# A Mixed Surface of Arginines, Aromatics and a Polar Loop: A Minibinder Case Study

## The covered surface

The surface covered by this binder combines three kinds of chemistry: helices rich in arginine, an apolar patch built around a tryptophan, and a loop with polar groups and an exposed backbone. It belongs to a 4'-phosphopantetheinyl transferase superfamily protein from *Bacteroides* sp., and the sequence shown may be one domain of it. Enzymes of this superfamily transfer the phosphopantetheine arm of coenzyme A onto carrier proteins. The structures described here were computed, and so were the judgments of whether each change helped, harmed or preserved binding; nothing was measured.

Target sequence: MKLIFELDNIKIWGEEICLQPDEPMRAAEQRTAAEMVRSIFGPDFAIDHNTDGAPEVHGTGAEISVSHGAGMVIIAVAPEGHHIGVDIEAPRPQLQRVARRFVSADDSASLSLLQLWTGKEAAFKAAGISGLYISDIPITGSGSSAVAHLPDGRLLSVHYHDMPERSLIALAEGGDGSPAGSKP

Starting binder, 66 residues: QEDFRADRRMRLLFLRLFEQNQQQQQGKGDPITLEEFRDLFQLFFPHYPADDADEFYRYLLAAYQQ

The two are predicted to dock like this:
């Protein structure tokens, strides 16, 4: 397990998925994520899921976001009360074929389809809004730093990190509730 | 654990497909085709084969046709 990068109080951990014989990929992803949580937080901690299906680790004082892609599991860890979302993606031909289903008119033209998809996925996870569609989240900016625009008017910071084989990590963070965690 | 059957994004995408299939197109709207649903499914769940999208589509269709 490696620390891939960190941004302020947010750490992004990664581990390659190694399939066991006859193990389905989904089971390997879950096993790898469980191993990572035990390494990050200790042997008695496990991933649970809330009513929306989002992963949580109770009793840590931390927020997490989990993503699988490019043969890896990625876990973002932030202080309690932070709104975060992470996504990792490899380039895939499907992105071009369905671009019109997720690209917004307000998206910055300088961002690639991979950046838009990965950024919108991370922002969706961080937003916590019921009924939000990925195409409802325009991404603006250029380079490795961008802004996601939520329908409720909130702005999320989106940070990109290049991975081997042209894969990409996006971290979205911010939104309401973040200032409360900064007081102590 | 992410379960595609419980994923809210896929449920919302299915509802768009289902509504268009139940209401004949009326000149406006751009319904998500089954092929686009398969591509979006694979983008959300890259570790599942594309045929699982068809199975999921049929599962949701059976649940919502009533």
């Amino acid at each position: 397990m490696k620390l891939i990068f960190e941004l302020d109080n947010i750490k992004i951990w990664g581990e390659e998925i190694c399939l066991q014989p006859d193990e389905p990929m989904r089971a390997a992803e879950q096993r790898t994520a469980a191993e990572m949580v035990r390494s990050i937080f200790g042997p008695d901690f496990a991933i649970d899921h809330n009513t929306d299906g989002a992963p949580e680790v109770h009793g840590t004082g931390a927020e997490i976001s989990v993503s699988h892609g490019a043969g890896m599991v990625i876990i973002a860890v932030a202080p309690e009360g932070h709104h975060i979302g992470v996504d990792i993606e490899a380039p895939r031909p499907q992105l071009q074929r369905v671009a019109r289903r997720f690209v917004s008119a307000d998206d910055s033209a300088s961002l690639s389809l991979l950046q838009l998809w990965t950024g919108k996925e991370a922002a969706f996870k961080a937003a916590g809004i019921s009924g939000l569609y990925i195409s409802d989240i325009p991404i603006t900016g250029s380079g490795s730093s961008a802004v996601a625009h939520l329908p409720d008017g909130r702005l999320l910071s989106v940070h990109y990190h290049d991975m081997p084989e042209r894969s990409l990590i996006a971290l979205a963070e911010g939104g309401d509730g973040s200032p409360a965690g900064s007081k102590p | 654990q992410e379960d595609f059957r419980a994923d809210r994004r896929m449920r919302l995408l299915f509802l768009r497909l289902f509504e268009q299939n139940q209401q004949q197109q009326q000149g406006k709207g751009d319904p998500i085709t089954l092929e686009e649903f398969r591509d979006l499914f694979q983008l959300f769940f890259p570790h599942y084969p594309a045929d699982d999208a068809d199975e999921f589509y049929r599962y949701l269709l059976a649940a919502y046709q009533q």

In the starting model, the binder's helix 1 ran past the target's Asp52, Glu121, Phe124 and the loop from Ile129 to Tyr133. Its helix 2 lay against Arg92, Gln94, Leu95, Arg97, Val98 and Trp117. Between the helices, binder Asp30 and Pro31 met target Arg100 and Arg101, and after helix 2, binder His47 and Tyr48 reached target Met25, Arg26 and Glu29. Each design below was compared with the incumbent, the best design up to that point.

## The loop after helix 2 and the facing helices

The first design carried H47T. In the incumbent, the starting binder, His47 lay against target Met25 and Glu29 and hydrogen-bonded to Glu29. As far as binding the target was concerned, the substitution was predicted to be neutral, and the incumbent stayed. Thr47 gave up the contacts with Glu29 but touched Met25 and Arg26. Its shorter side chain probably kept enough contact at what looks like an edge of the interface.

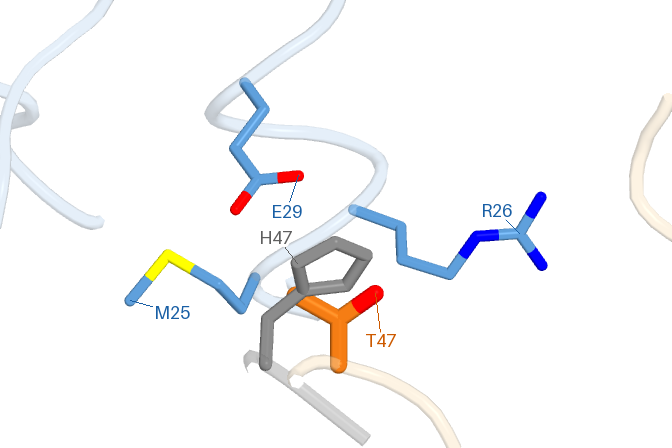
Close-up of H47T, with the old binder side chain in gray, the new one in orange and target residues Met25, Arg26 and Glu29 in blue. Dashes in these pictures mark polar contacts in a single prediction; the text follows the consensus of the predictions, so the two can differ.

The next design combined L12V and F44L. Leu12, on helix 1, touched target Gly131 and Tyr133; Phe44, on helix 2, lay against target Trp117 and Glu121. Under this variant, interaction with the target was predicted to be essentially unaffected, and neither substitution was kept. Val12 had only a slight contact with Gly131, and Leu44 kept Trp117 but lost Glu121. Both replacements were still apolar, which may be why the smaller side chains were tolerated together.

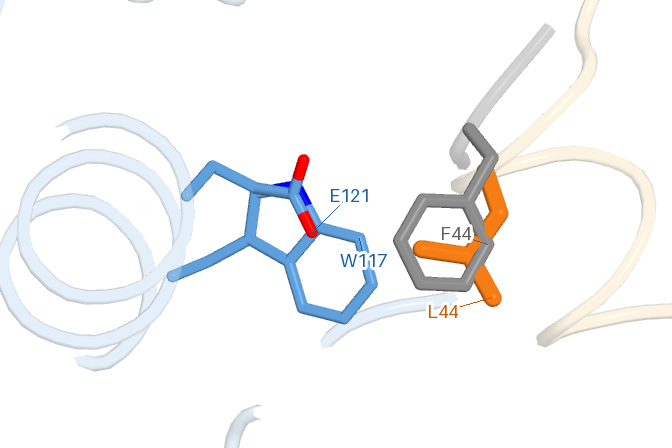
Close-up of F44L, with target residues Trp117 and Glu121.

## The arginine pair

D30S changed the loop between the helices. Asp30 formed salt bridges with target Arg100 and Arg101, and its backbone hydrogen-bonded to Arg101. For D30S against the target, the forecast was no appreciable effect, so Asp30 remained. Ser30 hydrogen-bonded to Arg100 and kept the backbone bond to Arg101, while the modelled pose shifted and binder Gln20 gained a hydrogen bond to Arg101. These polar contacts may have made up for the lost charge pairing.

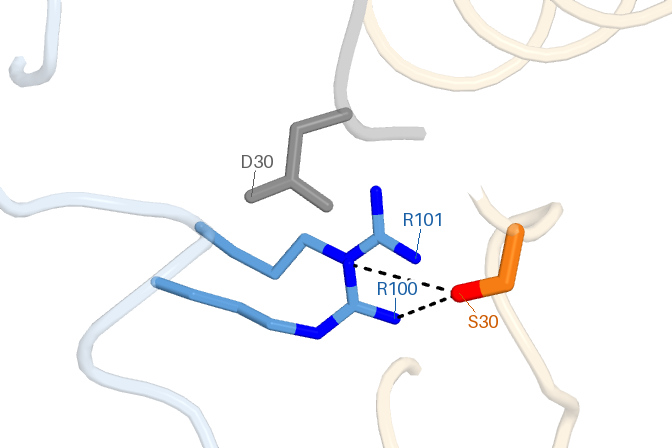
Close-up of D30S, with the old binder laid onto the new pose and target residues Arg100 and Arg101 shown.

## Glu121 and Phe124

E2A and R9K were tried together. Glu2, near the start of the chain, made a backbone hydrogen bond to target Arg26. Arg9, on helix 1, formed a salt bridge with target Glu121 and lay against Phe124. The computed effect on the binder's hold on the target was neither tighter nor looser, and the incumbent was retained. Ala2 had little contact with Arg26, and Lys9 kept the salt bridge but not Phe124. Lysine carries the same positive charge as arginine, which probably preserved the main attraction.

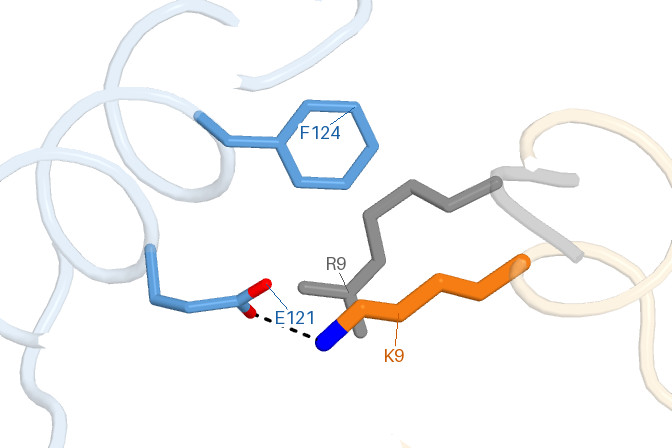
Close-up of R9K, with target residues Glu121 and Phe124.

L13R was a single substitution, one turn further along helix 1. Leu13 had no steady contact with the target. The modelled verdict was stabilizing for binding, by a plain margin, and L13R was carried forward into a new incumbent. Arg13 formed a salt bridge with target Glu121 and lay against Phe124. Binder Arg16, Leu17 and Asn21 also gained contacts, although His47 lost its contacts with Glu29. The likely reason is that a positive side chain now met a negative one where leucine had contributed little.

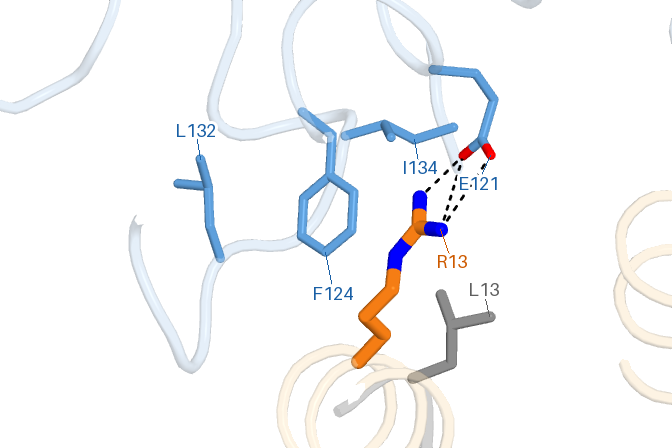
Close-up of L13R, with the old binder laid onto the new pose and target residues Glu121, Phe124, Leu132 and Ile134 shown.

## The apolar patch around Trp117

L17M and L43K came next as a pair. Leu17, on helix 1, touched target Tyr133. Leu43, on helix 2, lay against target Arg92, Gln94, Leu95 and Trp117. As far as binding was concerned, the pair was predicted to be strongly detrimental, and the incumbent stood. The model no longer settled into a dependable arrangement, so no replacement contacts can be described. Lysine's charge is a poor match for Leu95 and Trp117 and would also sit near the positive Arg92, a plausible cause, but the two substitutions were not separated.

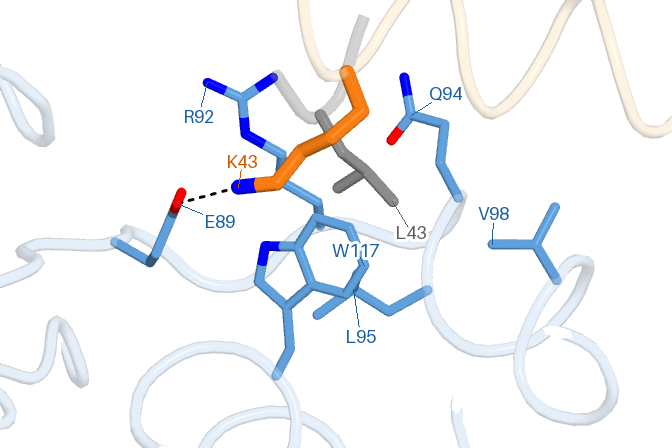
Close-up of L43K, with target residues Glu89, Arg92, Gln94, Leu95, Val98 and Trp117.

## Helix 1 and the inter-helix loop

The following design joined R13V to I32W. Arg13 held its salt bridge with target Glu121 and its contact with Phe124; Ile32, in the loop between the helices, lay against target Arg101. Under this variant, interaction with the target was predicted to be disfavoured, and both substitutions were dropped. Val13 kept only a marginal contact with Phe124, while Trp32 still covered Arg101. Contacts from Arg16 and Gln20 to target Asp136, and from Asn21 to Arg101, also disappeared. Valine cannot replace the lost charge pairing, which may explain part of the decline, though I32W was present too.

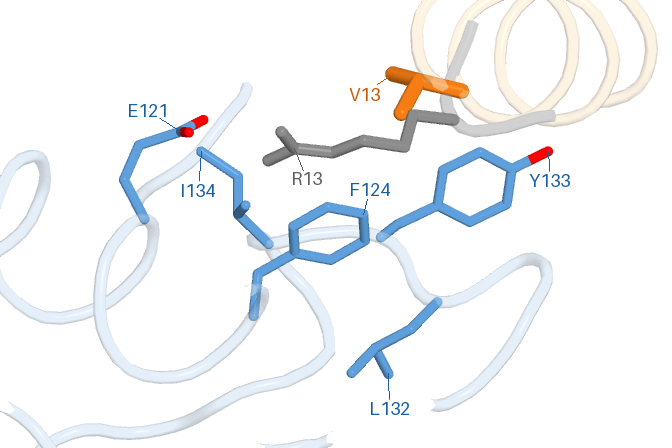
Close-up of R13V, with target residues Glu121, Phe124, Leu132, Tyr133 and Ile134.

N21Q and I32Y were then combined. Asn21, on helix 1, hydrogen-bonded to target Arg101 and lay against it, as did Ile32 from the loop. For this pair against the target, the prediction was unfavorable, and the incumbent was unchanged. Gln21 had no steady target contact, although Tyr32 still rested on Arg101. Gln20 also lost its hydrogen bonds to target Ser135 and Asp136. The loss of polar contacts is a reasonable explanation, but it does not show which substitution was responsible.

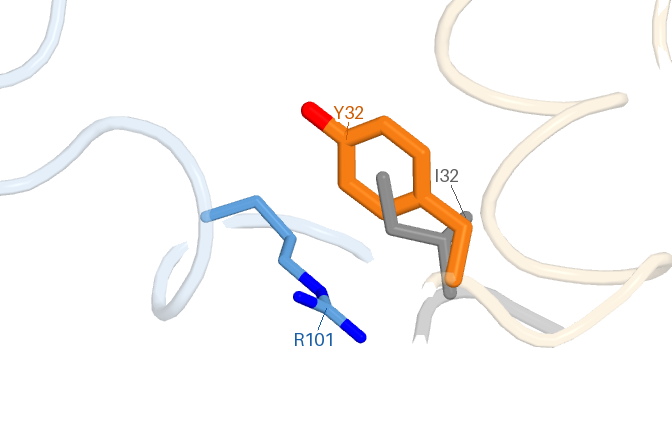
Close-up of I32Y, with target residue Arg101.

## The edge beside Arg92

P46Y altered the loop after helix 2, where Pro46 made only a slight contact with target Arg92. The computed hold on the target was neither tighter nor looser, so Pro46 stayed. Tyr46 lay against target His68 and Gly69 and hydrogen-bonded to the backbone of His68. The added contacts do not explain why there was no predicted gain.

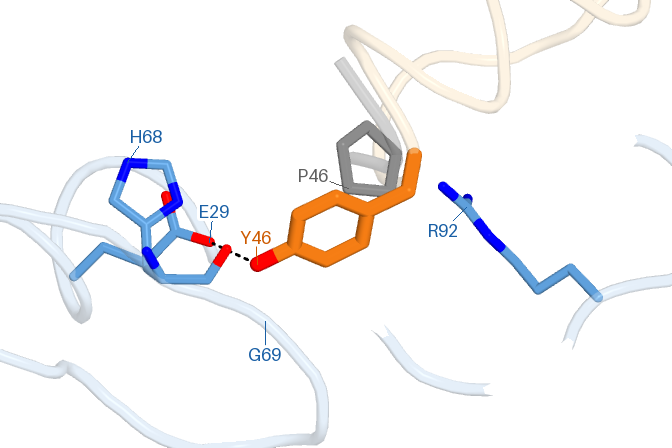
Close-up of P46Y, with target residues Glu29, His68, Gly69 and Arg92.

## The Ser130 loop and the Trp117 patch

R9E and F44Y were introduced together. In the incumbent, Arg9 lay against target Asp52, and Phe44 touched target Trp117, Glu121 and Tyr133. The modelled verdict was strongly stabilizing for binding, and both substitutions were carried forward. Glu9 touched Phe124 and Ser130, and hydrogen-bonded to Ser130 and to the backbone of Gly131, despite sitting near the like-charged Asp52. Tyr44 kept all of Phe44's contacts and added hydrogen bonds to Glu121 and Tyr133. Arg13 also gained a hydrogen bond to the backbone of Leu132. The new polar contacts probably outweighed the repulsion at Asp52, but the gain belongs to the pair.

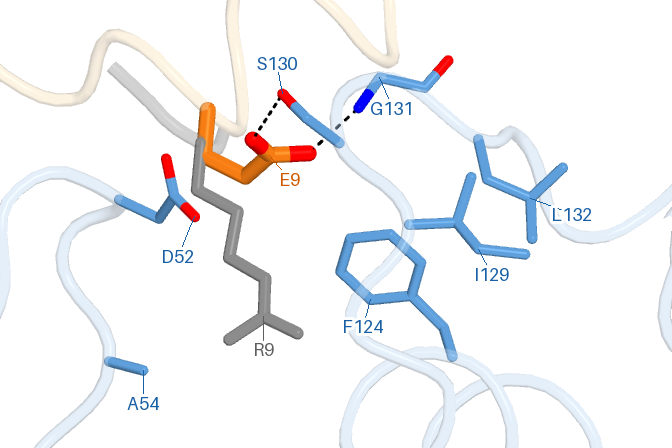
Close-up of R9E, with target residues Asp52, Ala54, Phe124, Ile129, Ser130, Gly131 and Leu132.

## The middle of helix 1

L12R was paired with L40F. Leu12 touched target Ser130 and Gly131 only lightly, and Leu40, on helix 2, lay against target Val98 and Trp117. As far as binding was concerned, this combination was predicted to be severely detrimental, and the incumbent held. Arg12 moved against Asp52, while Phe40 kept both of Leu40's contacts and added Arg101. Glu9, however, lost its contacts with Phe124 and Ser130. The bulky, charged Arg12 may have disturbed its neighbour, though L40F cannot be excluded as a cause.

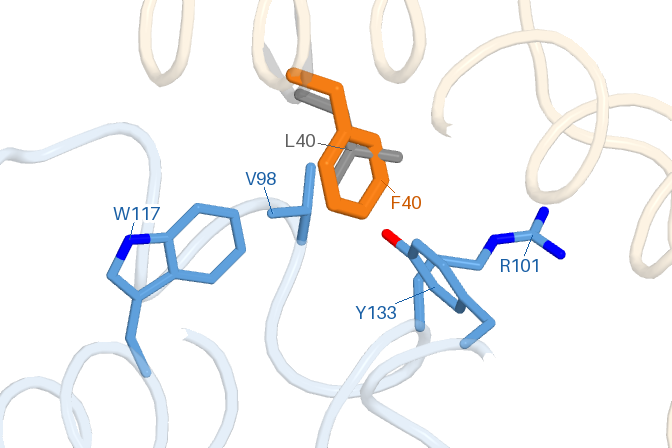
Close-up of L40F, with target residues Val98, Arg101, Trp117 and Tyr133.

L12R appeared again, this time with K28G. Leu12 had the same light contacts, and Lys28, in the loop between the helices, had no steady target contact. Under this variant, interaction with the target was predicted to be disfavoured, and neither substitution was kept. Arg12 again lay against Asp52, and Gly28 remained without steady contact. The pose shifted, bringing new contacts with Arg26 near the start of the binder, but Glu9 again lost Phe124 and Ser130. That repeated loss suggests that arginine at position 12 interferes with Glu9.

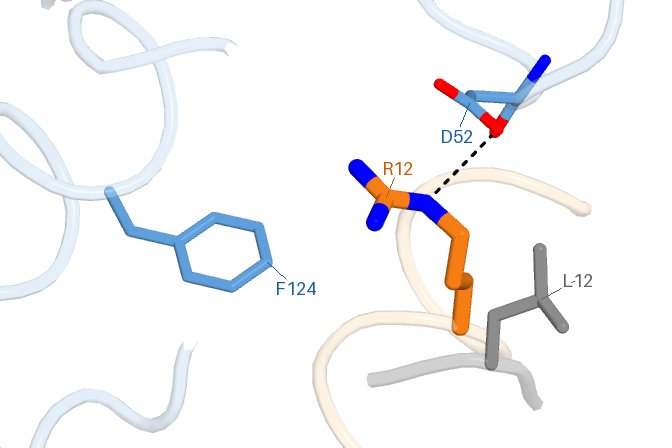
Close-up of L12R, with the old binder laid onto the new pose and target residues Asp52 and Phe124 shown.

E9A and R16Q were tested together. Glu9 held Phe124, Ser130 and the backbone of Gly131; Arg16 touched target Tyr133 and formed a salt bridge with Asp136. For this pair against the target, the prediction was highly unfavorable, and both original residues stayed. Ala9 touched only Gly53, and Gln16 kept Tyr133 but not the salt bridge. Arg13 also lost its contacts with Gly131 and the Leu132 backbone. Alanine cannot make the side-chain hydrogen bonds of glutamate, and glutamine lacks arginine's charge, so either loss may have contributed.

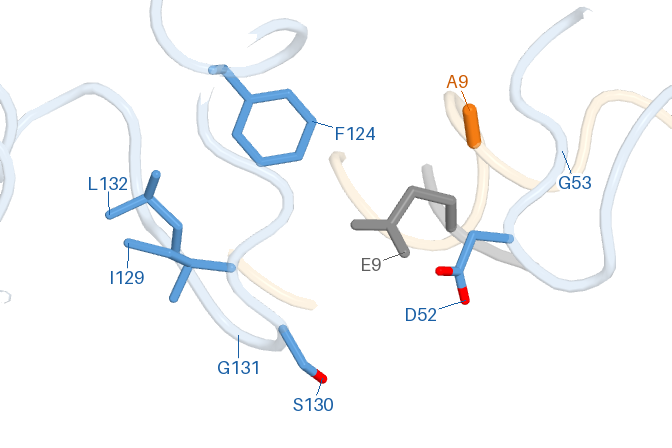
Close-up of E9A, with target residues Asp52, Gly53, Phe124, Ile129, Ser130, Gly131 and Leu132.

## The Ser135–Asp136 corner

Q20E stood alone. Gln20, on helix 1, hydrogen-bonded to target Ser135 and Asp136. The computed effect was a much looser hold on the target, and Gln20 was retained. Glu20 kept Ser135 and touched Tyr133, but now sat near the like-charged Asp136. The pose shifted, and Glu9 lost Phe124 and Ser130. Repulsion between the two acidic groups is the likely reason.

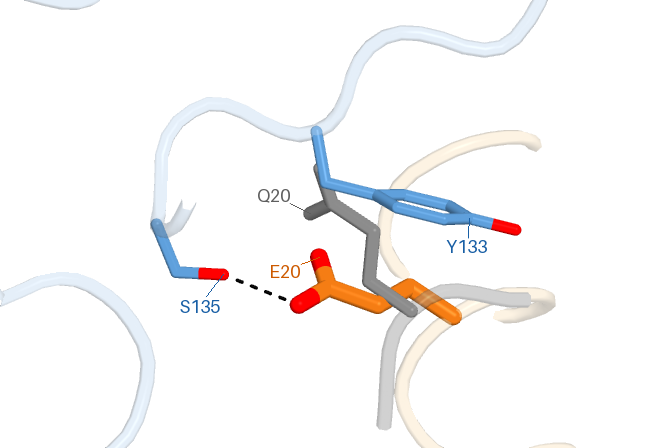
Close-up of Q20E, with the old binder laid onto the new pose and target residues Tyr133 and Ser135 shown.

The last design joined Q20E to N21Q. Gln20 made the hydrogen bonds just described, and Asn21 hydrogen-bonded to target Arg101. The modelled verdict was strongly destabilizing for binding, and the incumbent remained. Glu20 again sat near Asp136, and Glu9 again lost Phe124 and Ser130. Gln21 kept its hydrogen bond to Arg101 and also lay against it, so the acidic residue at position 20 is the likelier source of the harm.

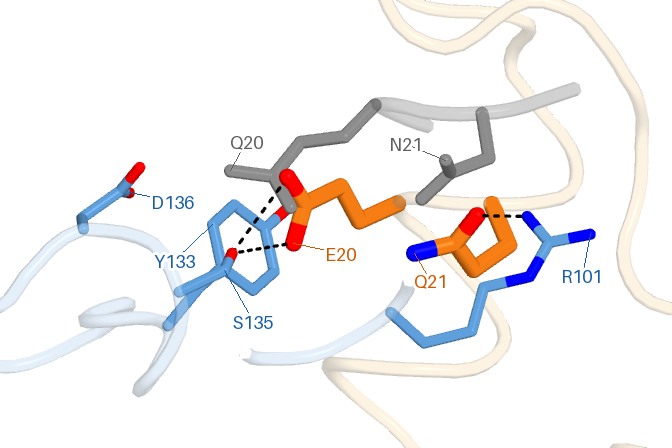
Close-up of Q20E and N21Q, with target residues Arg101, Tyr133, Ser135 and Asp136.

The best design overall was therefore the one that added R9E and F44Y to L13R. It was predicted to bind far better than the starting binder.

Final binder: QEDFRADREMRLRFLRLFEQNQQQQQGKGDPITLEEFRDLFQLYFPHYPADDADEFYRYLLAAYQQ

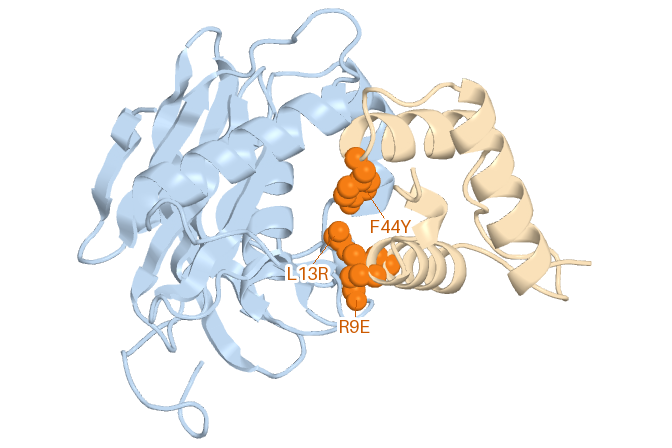
The whole final complex, with the target in pale blue, the binder in pale orange and the side chains that differ from the start as orange spheres.

## What this target wants from a binder

The predictions favor a helix 1 whose polar side chains match the target residue by residue. Position 13 calls for a positive side chain facing Glu121 and Phe124: arginine improved on leucine by itself, and valine accompanied a decline. Position 9 favors glutamate, which can hydrogen-bond to Ser130 and the Gly131 backbone, though its benefit was never separated from that of its partners. Position 20 favors a neutral, polar glutamine beside Ser135 and Asp136; a negative charge there should be avoided. Position 12 is better left apolar, since arginine was present in two predicted losses, each with another substitution.

On helix 2, Leu40 and Leu43 supply apolar contact around Val98, Leu95 and Trp117. A lysine at position 43 looks unwise, although it was tested only alongside L17M. Tyrosine at position 44 suits a site that offers both aromatic contact and hydrogen-bonding partners, but its share of the gain is unknown.

Acidic Glu36 and Asp39 complement the target's arginines and were never varied. Asp30 does the same, yet serine was predicted to serve about as well. Around Arg101, aromatic residues at position 32 showed no demonstrated advantage, as both came with other changes. Positions 46 and 47 appear tolerant and offer less to gain than the contacts along helix 1.